Editing a nanobody against a universal stress protein

A surface that mixes charged and nonpolar side chains poses a chemical problem: a binder must cover the greasy parts without stranding polar groups away from water. One such surface, spanning helix, loop and strand, lay on a universal stress protein from Microbacteriaceae. All structures and binding effects here were predicted by computation, not measured.

Target sequence: MTGSIVVGYTATDAGADALALGARLARSIDAHLDLVIVLPPEGTRSAAVVPPERAFEAHVRAQAEEWLRAAVAQVPTDVRCLGHVRFNESFAEGIIAAGEEFDARLIVVGAGNGSTLGRHRLGSVASELVHSSPIPVALAPAGSHRDTEAGVPIPRVT

Starting nanobody: QVQLVESGGGLVQAGGSLRLSCAVSGRISNNFAMGWFRQAPGKEREFVAGINWYDGKTYVADSAKGRFTISRDNAKNSVYLQMDSLKPEDTALYYCAAGVYLEGEIQTKPSDYDYWGQGTQVTVSS

Predicted complex (target, then binder):
């Protein structure tokens, strides 16, 4: 195994685009794939979290874990892959931190919507990563998970 | 498309040993955890032991600690349960299971597993 590719994952079309690209690249260079969902930090004050807030945070984390489980299951079996939950105020900063933690060679995220006024534009997460990441960043084009090949699953809608 | 086939069950005297095997056919990802569960008549299916395919880490239920060992053979795409010091209480239908593993998870619930074998009977006579 020759290093990590980190995918900044969300259960959205952009996340599916990133997953499809990340899996293809990992297979091509025999890298392993680390799928990362970034959540806001648990509680505003962990020692003072009341029961309803703790239950809500546990529910959000459980939902993220279910999304990761589904995503990992869709990665081709010849690609070594693991799903991770991390916490950060900023999704982009969380992905960069994960990239550093895993000594990643590449970060992959979705590019966001494909146009405004007929022109292409980056989403806010992709824009922040391009400006701030010390690790190379690849942007998966919007809709690309559907254009590549049959067999890359589309994220569940519910 | 993952199929699991258990073997190695049978009748054994209390204090004896058995080795169960689970042959995995189809596409098994190194992202899976594999587990052994058992179900005695009239009881719910209970976790016995598990192994993460990703890193090889193992977990054994308290009722089996010190007596049962789970292992894998990557070349044969198989998982084993070595059962020593068997007791009549170990009599059950033993199932092999597989499910997706996430970092740091210990998968002890049947709902954590997506694929199941048909089971192999273990009967321990006193």
């Amino acid at each position: 195994m020759t290093g990590s590719i980190v995918v900044g994952y969300t259960a959205t079309d952009a996340g599916a685009d990133a997953l499809a690209l990340g899996a293809r690249l990992a297979r091509s260079i025999d890298a392993h794939l680390d799928l990362v969902i970034v959540l806001p930090p648990e509680g505003t004050r962990s020692a003072a979290v009341v029961p309803p807030e703790r239950a809500f945070e546990a529910h959000v984390r459980a939902q993220a874990e279910e999304w990761l489980r589904a995503a990992v299951a869709q990665v081709p079996t010849d690609v070594r892959c693991l799903g991770h939950v991390r916490f950060n105020e900023s999704f982009a900063e969380g992905i960069i931190a994960a990239g550093e933690e895993f000594d990643a060679r590449l970060i992959v995220v979705g590019a966001g919507n494909g146009s405004t006024l007929g022109r292409h534009r980056l989403g806010s997460v992709a824009s922040e990563l391009v400006h701030s990441s010390p690790i190379p960043v690849a942007l998966a084009p919007a809709g690309s998970h559907r254009d590549t090949e049959a067999g890359v699953p589309i994220p569940r809608v519910t | 498309q993952v199929q699991l086939v258990e073997s190695g069950g049978g009748l054994v005297q209390a204090g004896g040993s058995l080795r169960l095997s689970c042959a995995v056919s189809g596409r098994i990802s190194n992202n899976f955890a594999m587990g052994w569960f058992r179900q005695a008549p009239g009881k719910e299916r209970e976790f016995v032991a598990g192994i993460n395919w990703y890193d090889g880490k193992t977990y054994v239920a308290d009722s089996a600690k010190g007596r049962f060992t789970i292992s894998r053979d990557n070349a044969k795409n198989s998982v084993y349960l070595q059962m020593d010091s068997l007791k009549p209480e170990d009599t059950a239908l033993y199932y092999c299971a597989a499910g997706v593993y996430l970092e740091g998870e210990i998968q002890t619930k049947p709902s954590d597993y997506d694929y199941w074998g048909q089971g192999t009977q273990v009967t321990v006579s006193s």

Numbering runs sequentially along each chain rather than by an antibody scheme. Each trial edited the best design so far, called the parent. The starting nanobody had no reliably predicted binding position.

Trial 1 made N30S in the binder's first binding loop, CDR1, and Y54S in CDR2, where neither old residue had assignable contacts. Predicted affinity decreased relative to the parent. The variant also lacked a reliable placement, so contacts offered no explanation.

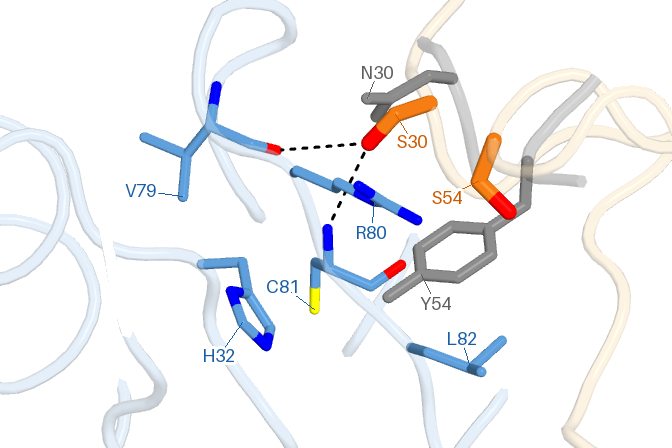
N30S and Y54S near target Val79, Arg80 and Leu82, with old side chains gray, new ones orange and target residues blue. Throughout, dashed lines are the polar contacts of just the one model drawn; the discussion ignores those that don't recur across predictions.

Trial 2 changed the same unplaced Asn30 alone, with N30I. This greatly stabilized the modelled complex, and the variant became the parent. The nanobody now had a defined position, with Ile30 forming a backbone-to-backbone hydrogen bond to target Thr77 and packing against Asp78, Val79 and Arg80. Isoleucine, nonpolar and branched close to the backbone, probably helped seat CDR1 along this target loop.

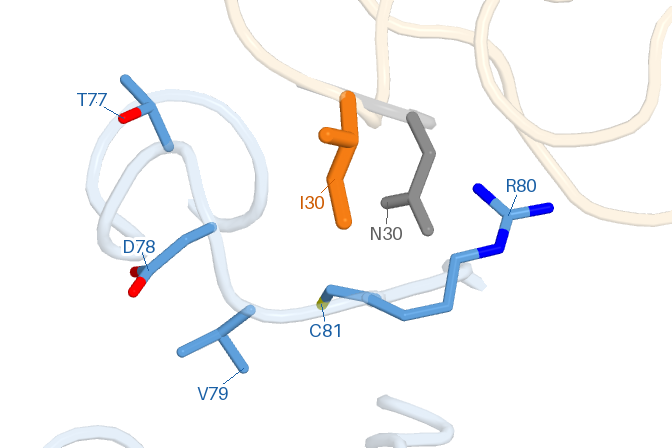
N30I beside target residues Thr77 through Cys81.

Trial 3 combined Y54F with E103R in CDR3. Tyr54 had rested on target Arg80, while Glu103 had hydrogen-bonded to target Gly83 and His84 and formed a salt bridge with Arg86. The pair was predicted to reduce affinity sharply. No dependable placement remained. Setting a positive charge opposite Arg86 was a likely cause, although the lost tyrosine hydroxyl could have contributed.

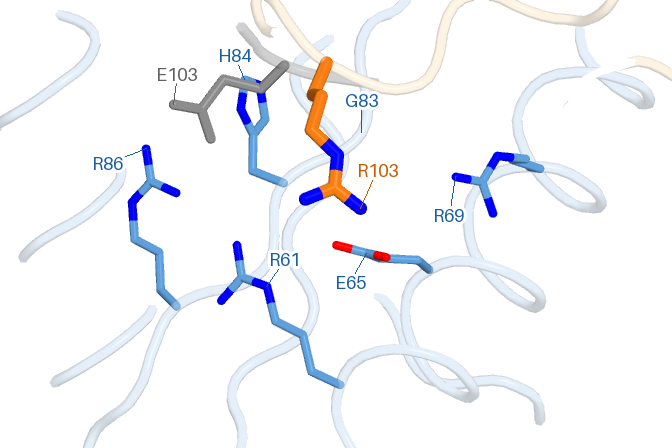
E103R laid onto the parent's pose, near target Gly83, His84 and Arg86.

Trial 4 made V100I in CDR3, where valine had packed against Arg69, Val72 and Ala73 of the target helix. The variant was expected to bind about as avidly as the parent, which was kept. Isoleucine touched the same residues, suggesting that the patch had room for an extra carbon but gave little in return.

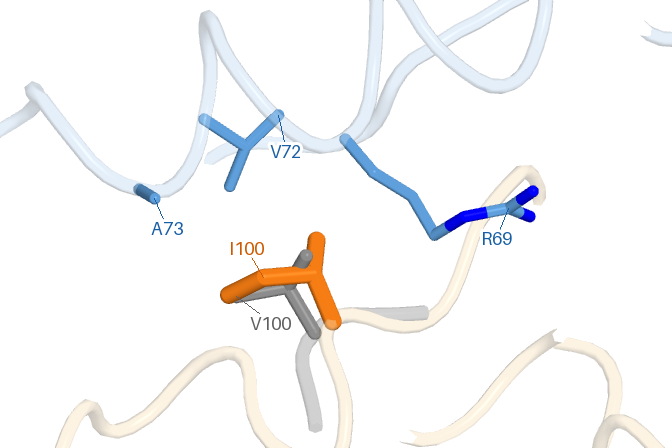
V100I beside target Arg69, Val72 and Ala73.

Trial 5 paired V100E, at that helix contact, with Y101M. The binder's Tyr101 had hydrogen-bonded to target Arg80 and lain against Leu82. The prediction was a large loss in affinity. The variant could not be placed reliably. A carboxylate pressed against Val72 and Ala73 would probably be costly to strip of water, but the methionine's share was unknown.

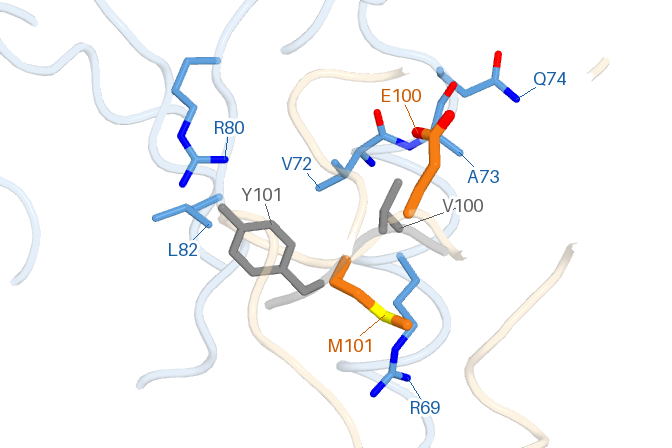
V100E and Y101M laid onto the parent's pose, near target Arg69, Val72, Ala73, Arg80 and Leu82.

Trial 6 introduced I30Q and Y101W, replacing the isoleucine on the target loop and the tyrosine on target Arg80 and Leu82. Computed affinity fell steeply. The binding position again became uncertain. Returning a polar amide to position 30 may have unseated CDR1, and the bulky tryptophan may also have fitted poorly.

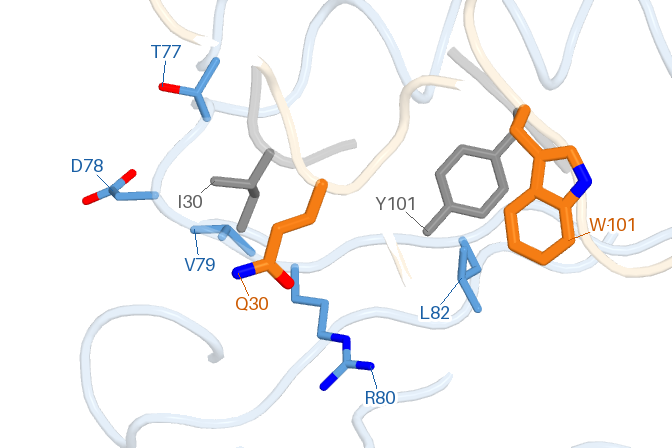
I30Q and Y101W near target Thr77 through Arg80 and Leu82.

Trial 7 joined I30Q, at the same loop contact, to E103D, which shortened the acid paired with target Arg86. The edits strongly destabilized the predicted complex. Asp103 kept the hydrogen bonds and salt bridge, but Gln30 touched only target Arg80 and lacked the backbone bond to Thr77. The binder's Asn31 also lost its bond to the target Val79 backbone. The damage thus appeared to center on CDR1, though neither edit was tested alone.

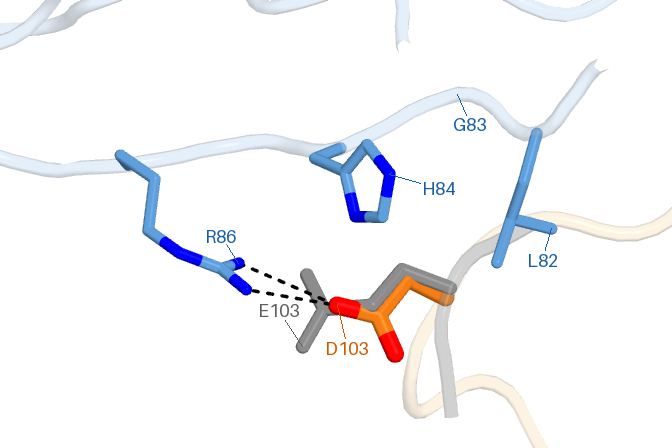
E103D beside target Leu82, Gly83, His84 and Arg86.

Trial 8 made Y101P, removing the tyrosine that reached target Arg80 and Leu82. It was predicted to leave affinity roughly intact, and the parent stayed. Proline made no lasting contact, and its binder neighbors Val100 and Leu102 lost their packing on target Ala73 and Leu68, respectively. The tyrosine's contacts were apparently dispensable, or proline compensated by stiffening the loop.

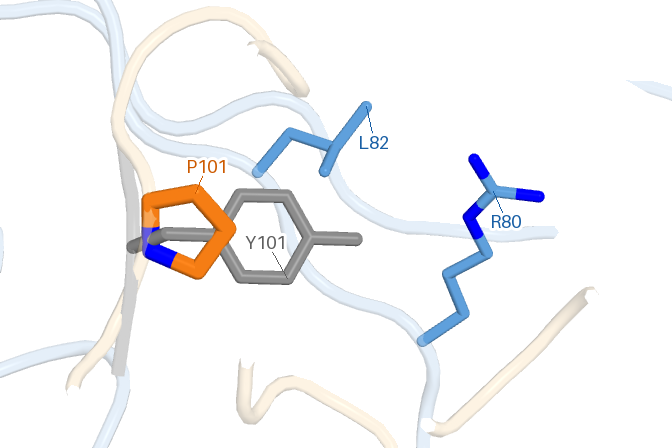
Y101P near target Arg80 and Leu82.

Trial 9 combined V100I and Y101P, changing the valine on the target helix and the tyrosine on target Arg80 and Leu82 together. The variant was expected to bind more avidly and became the parent. Ile100 packed on target Arg69 and Val72, Pro101 had no regular partner, and the binder's Glu105 lost a salt bridge to Arg69. These contacts did not explain the gain. Since each edit alone had been about neutral, the two may have jointly favored a better loop shape.

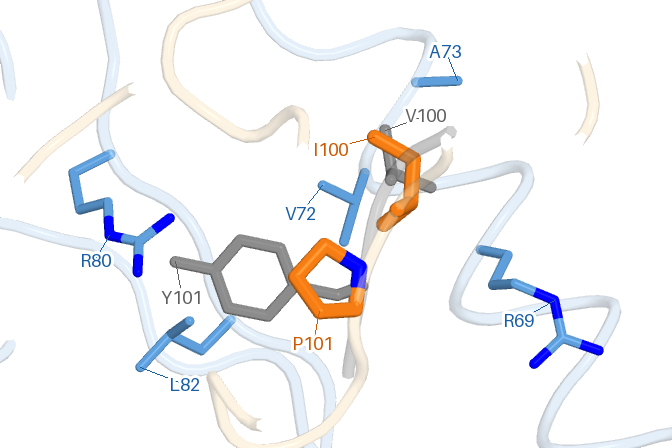
V100I and Y101P near target Arg69, Val72, Ala73, Arg80 and Leu82.

Trial 10 made I28T in CDR1 and L102F in CDR3. Ile28 had only grazed target Thr77, whereas Leu102 had packed among target Glu65, Arg69 and Gly83. The variant showed a large loss in computed affinity. Thr28 remained marginal, while Phe102 left Arg69 and reached target His84 and Val85. The ring may have been too large for the space between helix and strand, although the threonine could not be excluded.

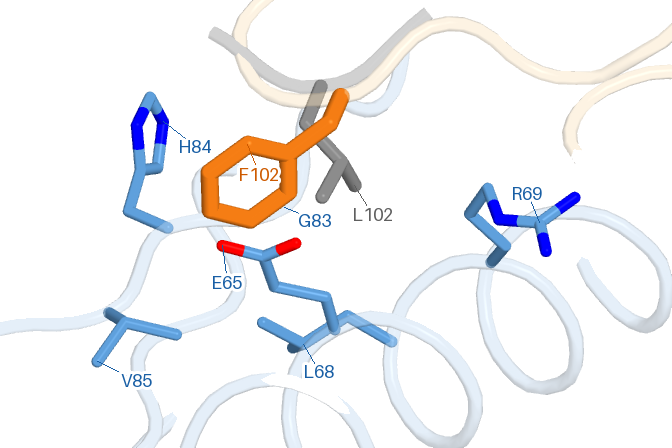
L102F among target Glu65, Leu68, Arg69, Gly83, His84 and Val85.

Trial 11 paired Y54N with E103D, altering the ring on target Arg80 and the acid on target Gly83, His84 and Arg86. Predicted affinity decreased. Asp103 retained its polar bonds but no longer packed on His84. Asn54 made no persistent contact, and the binder's Asn31 lost its hydrogen bond to Arg80. The tyrosine may have held that arginine in place, though the shorter acid could also have mattered.

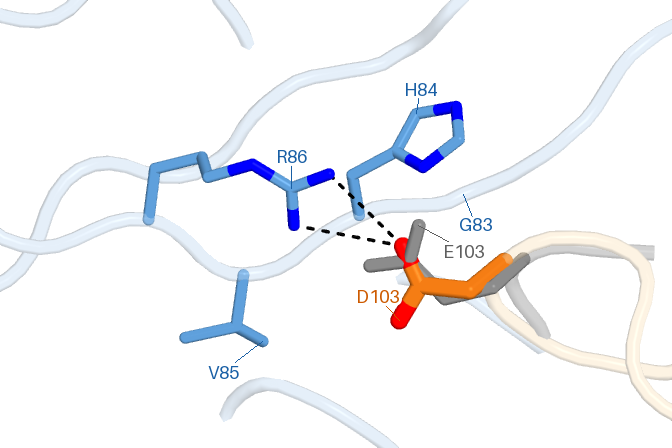
E103D beside target Gly83 through Arg86.

Trial 12 introduced I30L and Y54L. Ile30 had lain along target Thr77 through Arg80, and Tyr54 against Arg80. The modelled complex was greatly destabilized. Leu30 kept the backbone bond but lost the packing on Val79 and Arg80. Leu54 still touched Arg80, yet the binder's Asn31 again lost its hydrogen bond there. Shape, and not just nonpolar character, seemed to matter at one or both positions.

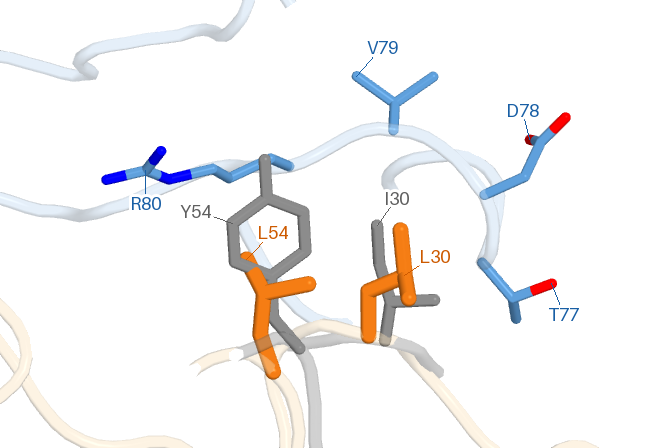
I30L and Y54L beside target Thr77 through Arg80.

Trial 13 combined R27D in CDR1 with E103L. Arg27 had hydrogen-bonded to the backbone of target Ala73 and Val75 and packed on Thr77, and Glu103 had engaged the target strand and Arg86. The edits were predicted to reduce affinity. Asp27 merely brushed Thr77, and Leu103 kept only the packing on target His84. Both losses made chemical sense: aspartate cannot donate side-chain hydrogen bonds to backbone carbonyls, and leucine cannot form a salt bridge.

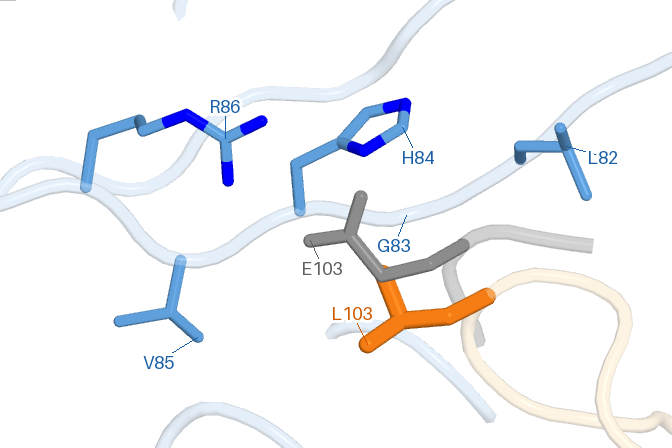
E103L beside target Leu82 through Arg86.

Trial 14 made N31W and Y54Q. Asn31 had hydrogen-bonded to target Arg80 and the backbone of Val79 and Cys81 while also touching Val72, and Tyr54 had leaned on Arg80. The variant was expected to bind far less avidly than the parent. It had no trustworthy placement. Tryptophan probably could neither fit the asparagine's niche nor replace its bonds, though the loss of Tyr54 may have added to the effect.

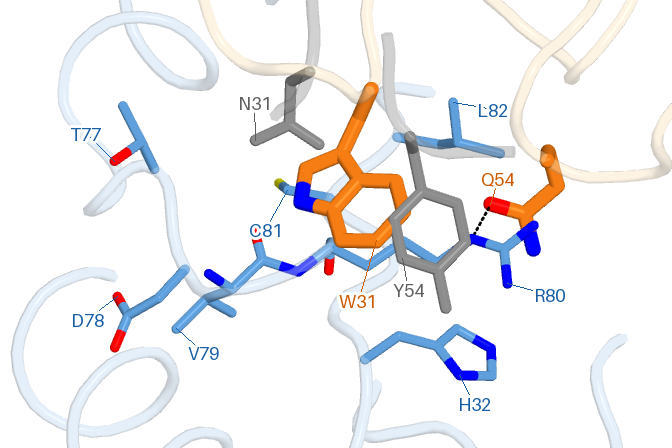
N31W and Y54Q near target Thr77 through Leu82.

Trial 15 introduced N52Y in CDR2 and Q107L in CDR3, where neither old residue had consistently touched the target. The prediction was a gain in affinity, and both edits were carried forward. The new side chains also stayed clear of the target. Elsewhere, the binder's Arg27 gained a hydrogen bond to the target Gln74 backbone, and Ile100 regained contact with target Ala73. The benefit was presumably indirect, perhaps through loop support, and could not be assigned to either edit.

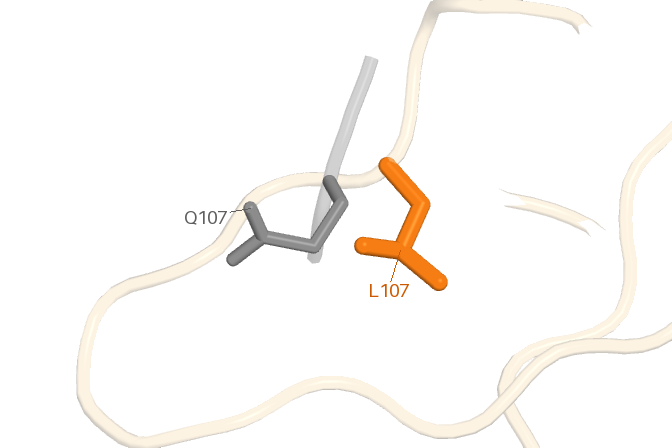
Q107L, with no target residue close enough to be drawn.

Trial 16 paired S29G in CDR1 with Y54E. Ser29 had scarcely touched target Thr77, and Tyr54 had packed on target Arg80. Computed affinity declined. Glu54 still packed on Arg80 and added a salt bridge, but the binder's Ile30 lost its packing on Thr77. An exposed ion pair may have been worth less than the aromatic ring, or glycine may have loosened CDR1.

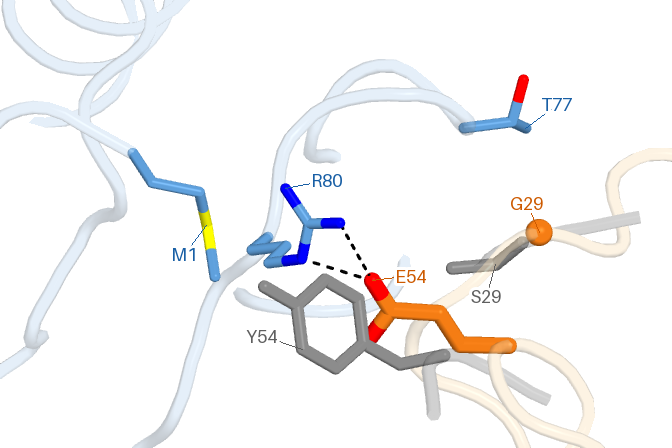
Y54E and S29G near target Met1, Thr77 and Arg80.

Trial 17 made N31L and I100L. Asn31 had bonded to target Val79, Arg80 and Cys81, while Ile100 had packed on target Val72 and Ala73 and bonded through its backbone to Arg69. The edits severely destabilized the predicted complex. No reliable placement survived. Leucine approximates asparagine's size but lacks its amide, so lost hydrogen bonds were a plausible cause, along with altered branching at position 100.

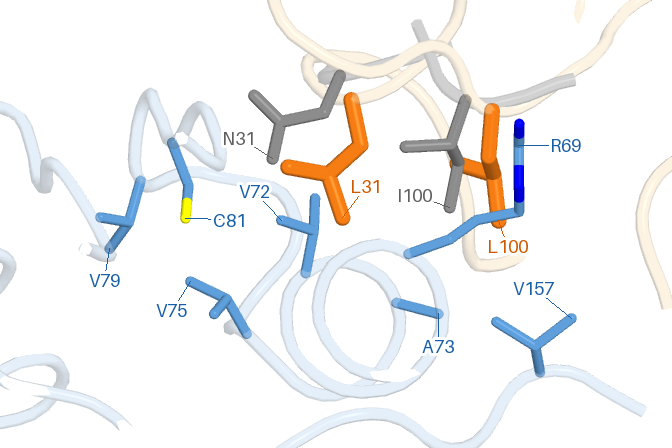
N31L and I100L near target Arg69, Val72, Ala73, Val79 and Cys81.

Trial 18 made E105H in CDR3, where glutamate had again formed a salt bridge with target Arg69 but sat near the like-charged target Glu65. It was predicted to preserve affinity approximately, and the parent was retained. Histidine only skimmed both residues, and the binder's Ile100 lost contact with target Ala73. Giving up an attraction and a repulsion together probably left the balance little changed.

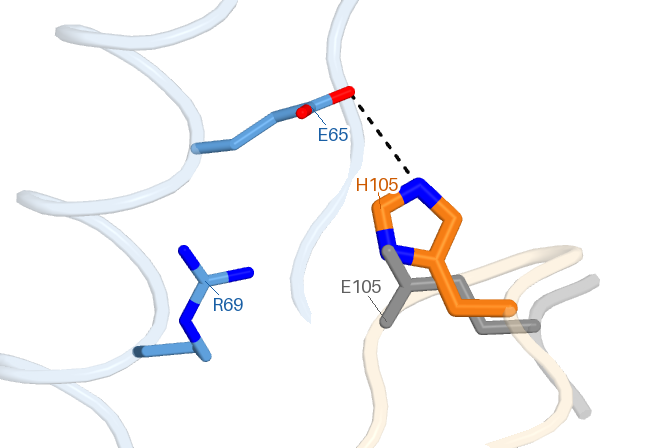
E105H near target Glu65 and Arg69.

The best design was therefore that of trial 15, carrying N30I, N52Y, V100I, Y101P and Q107L. It had a confidently modelled interface and far better predicted binding than the start.

Final nanobody: QVQLVESGGGLVQAGGSLRLSCAVSGRISINFAMGWFRQAPGKEREFVAGIYWYDGKTYVADSAKGRFTISRDNAKNSVYLQMDSLKPEDTALYYCAAGIPLEGEILTKPSDYDYWGQGTQVTVSS

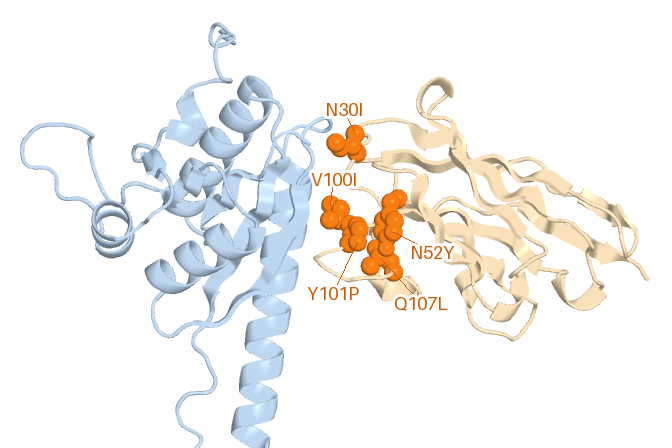
The final complex, with the target pale blue, the binder pale orange and side chains differing from the start as orange spheres.

The predictions favored a binder that engaged the target's exposed backbone and packed compact nonpolar groups alongside. In CDR1, this meant isoleucine at position 30 against the target's Thr77 loop, the best-supported preference, with Asn31 bonding to Val79 through Cys81 and Arg27 to the backbone of Ala73 through Val75. In CDR2, they favored tyrosine at 54 against target Arg80. In CDR3, they favored isoleucine at 100 on the target helix, paired with proline at 101, then leucine at 102 between helix and strand, and glutamate at 103 facing target His84 and Arg86. Binder position 105 tolerated histidine, and Tyr52 with Leu107 appeared to help without direct contact.

The predictions argued against glutamine or leucine at binder position 30, nonpolar replacements at 31, an acid at 27 or 100, a ring at 102, and giving up Tyr54 or Glu103. These warnings came from paired edits, so each applied to its individual position only tentatively.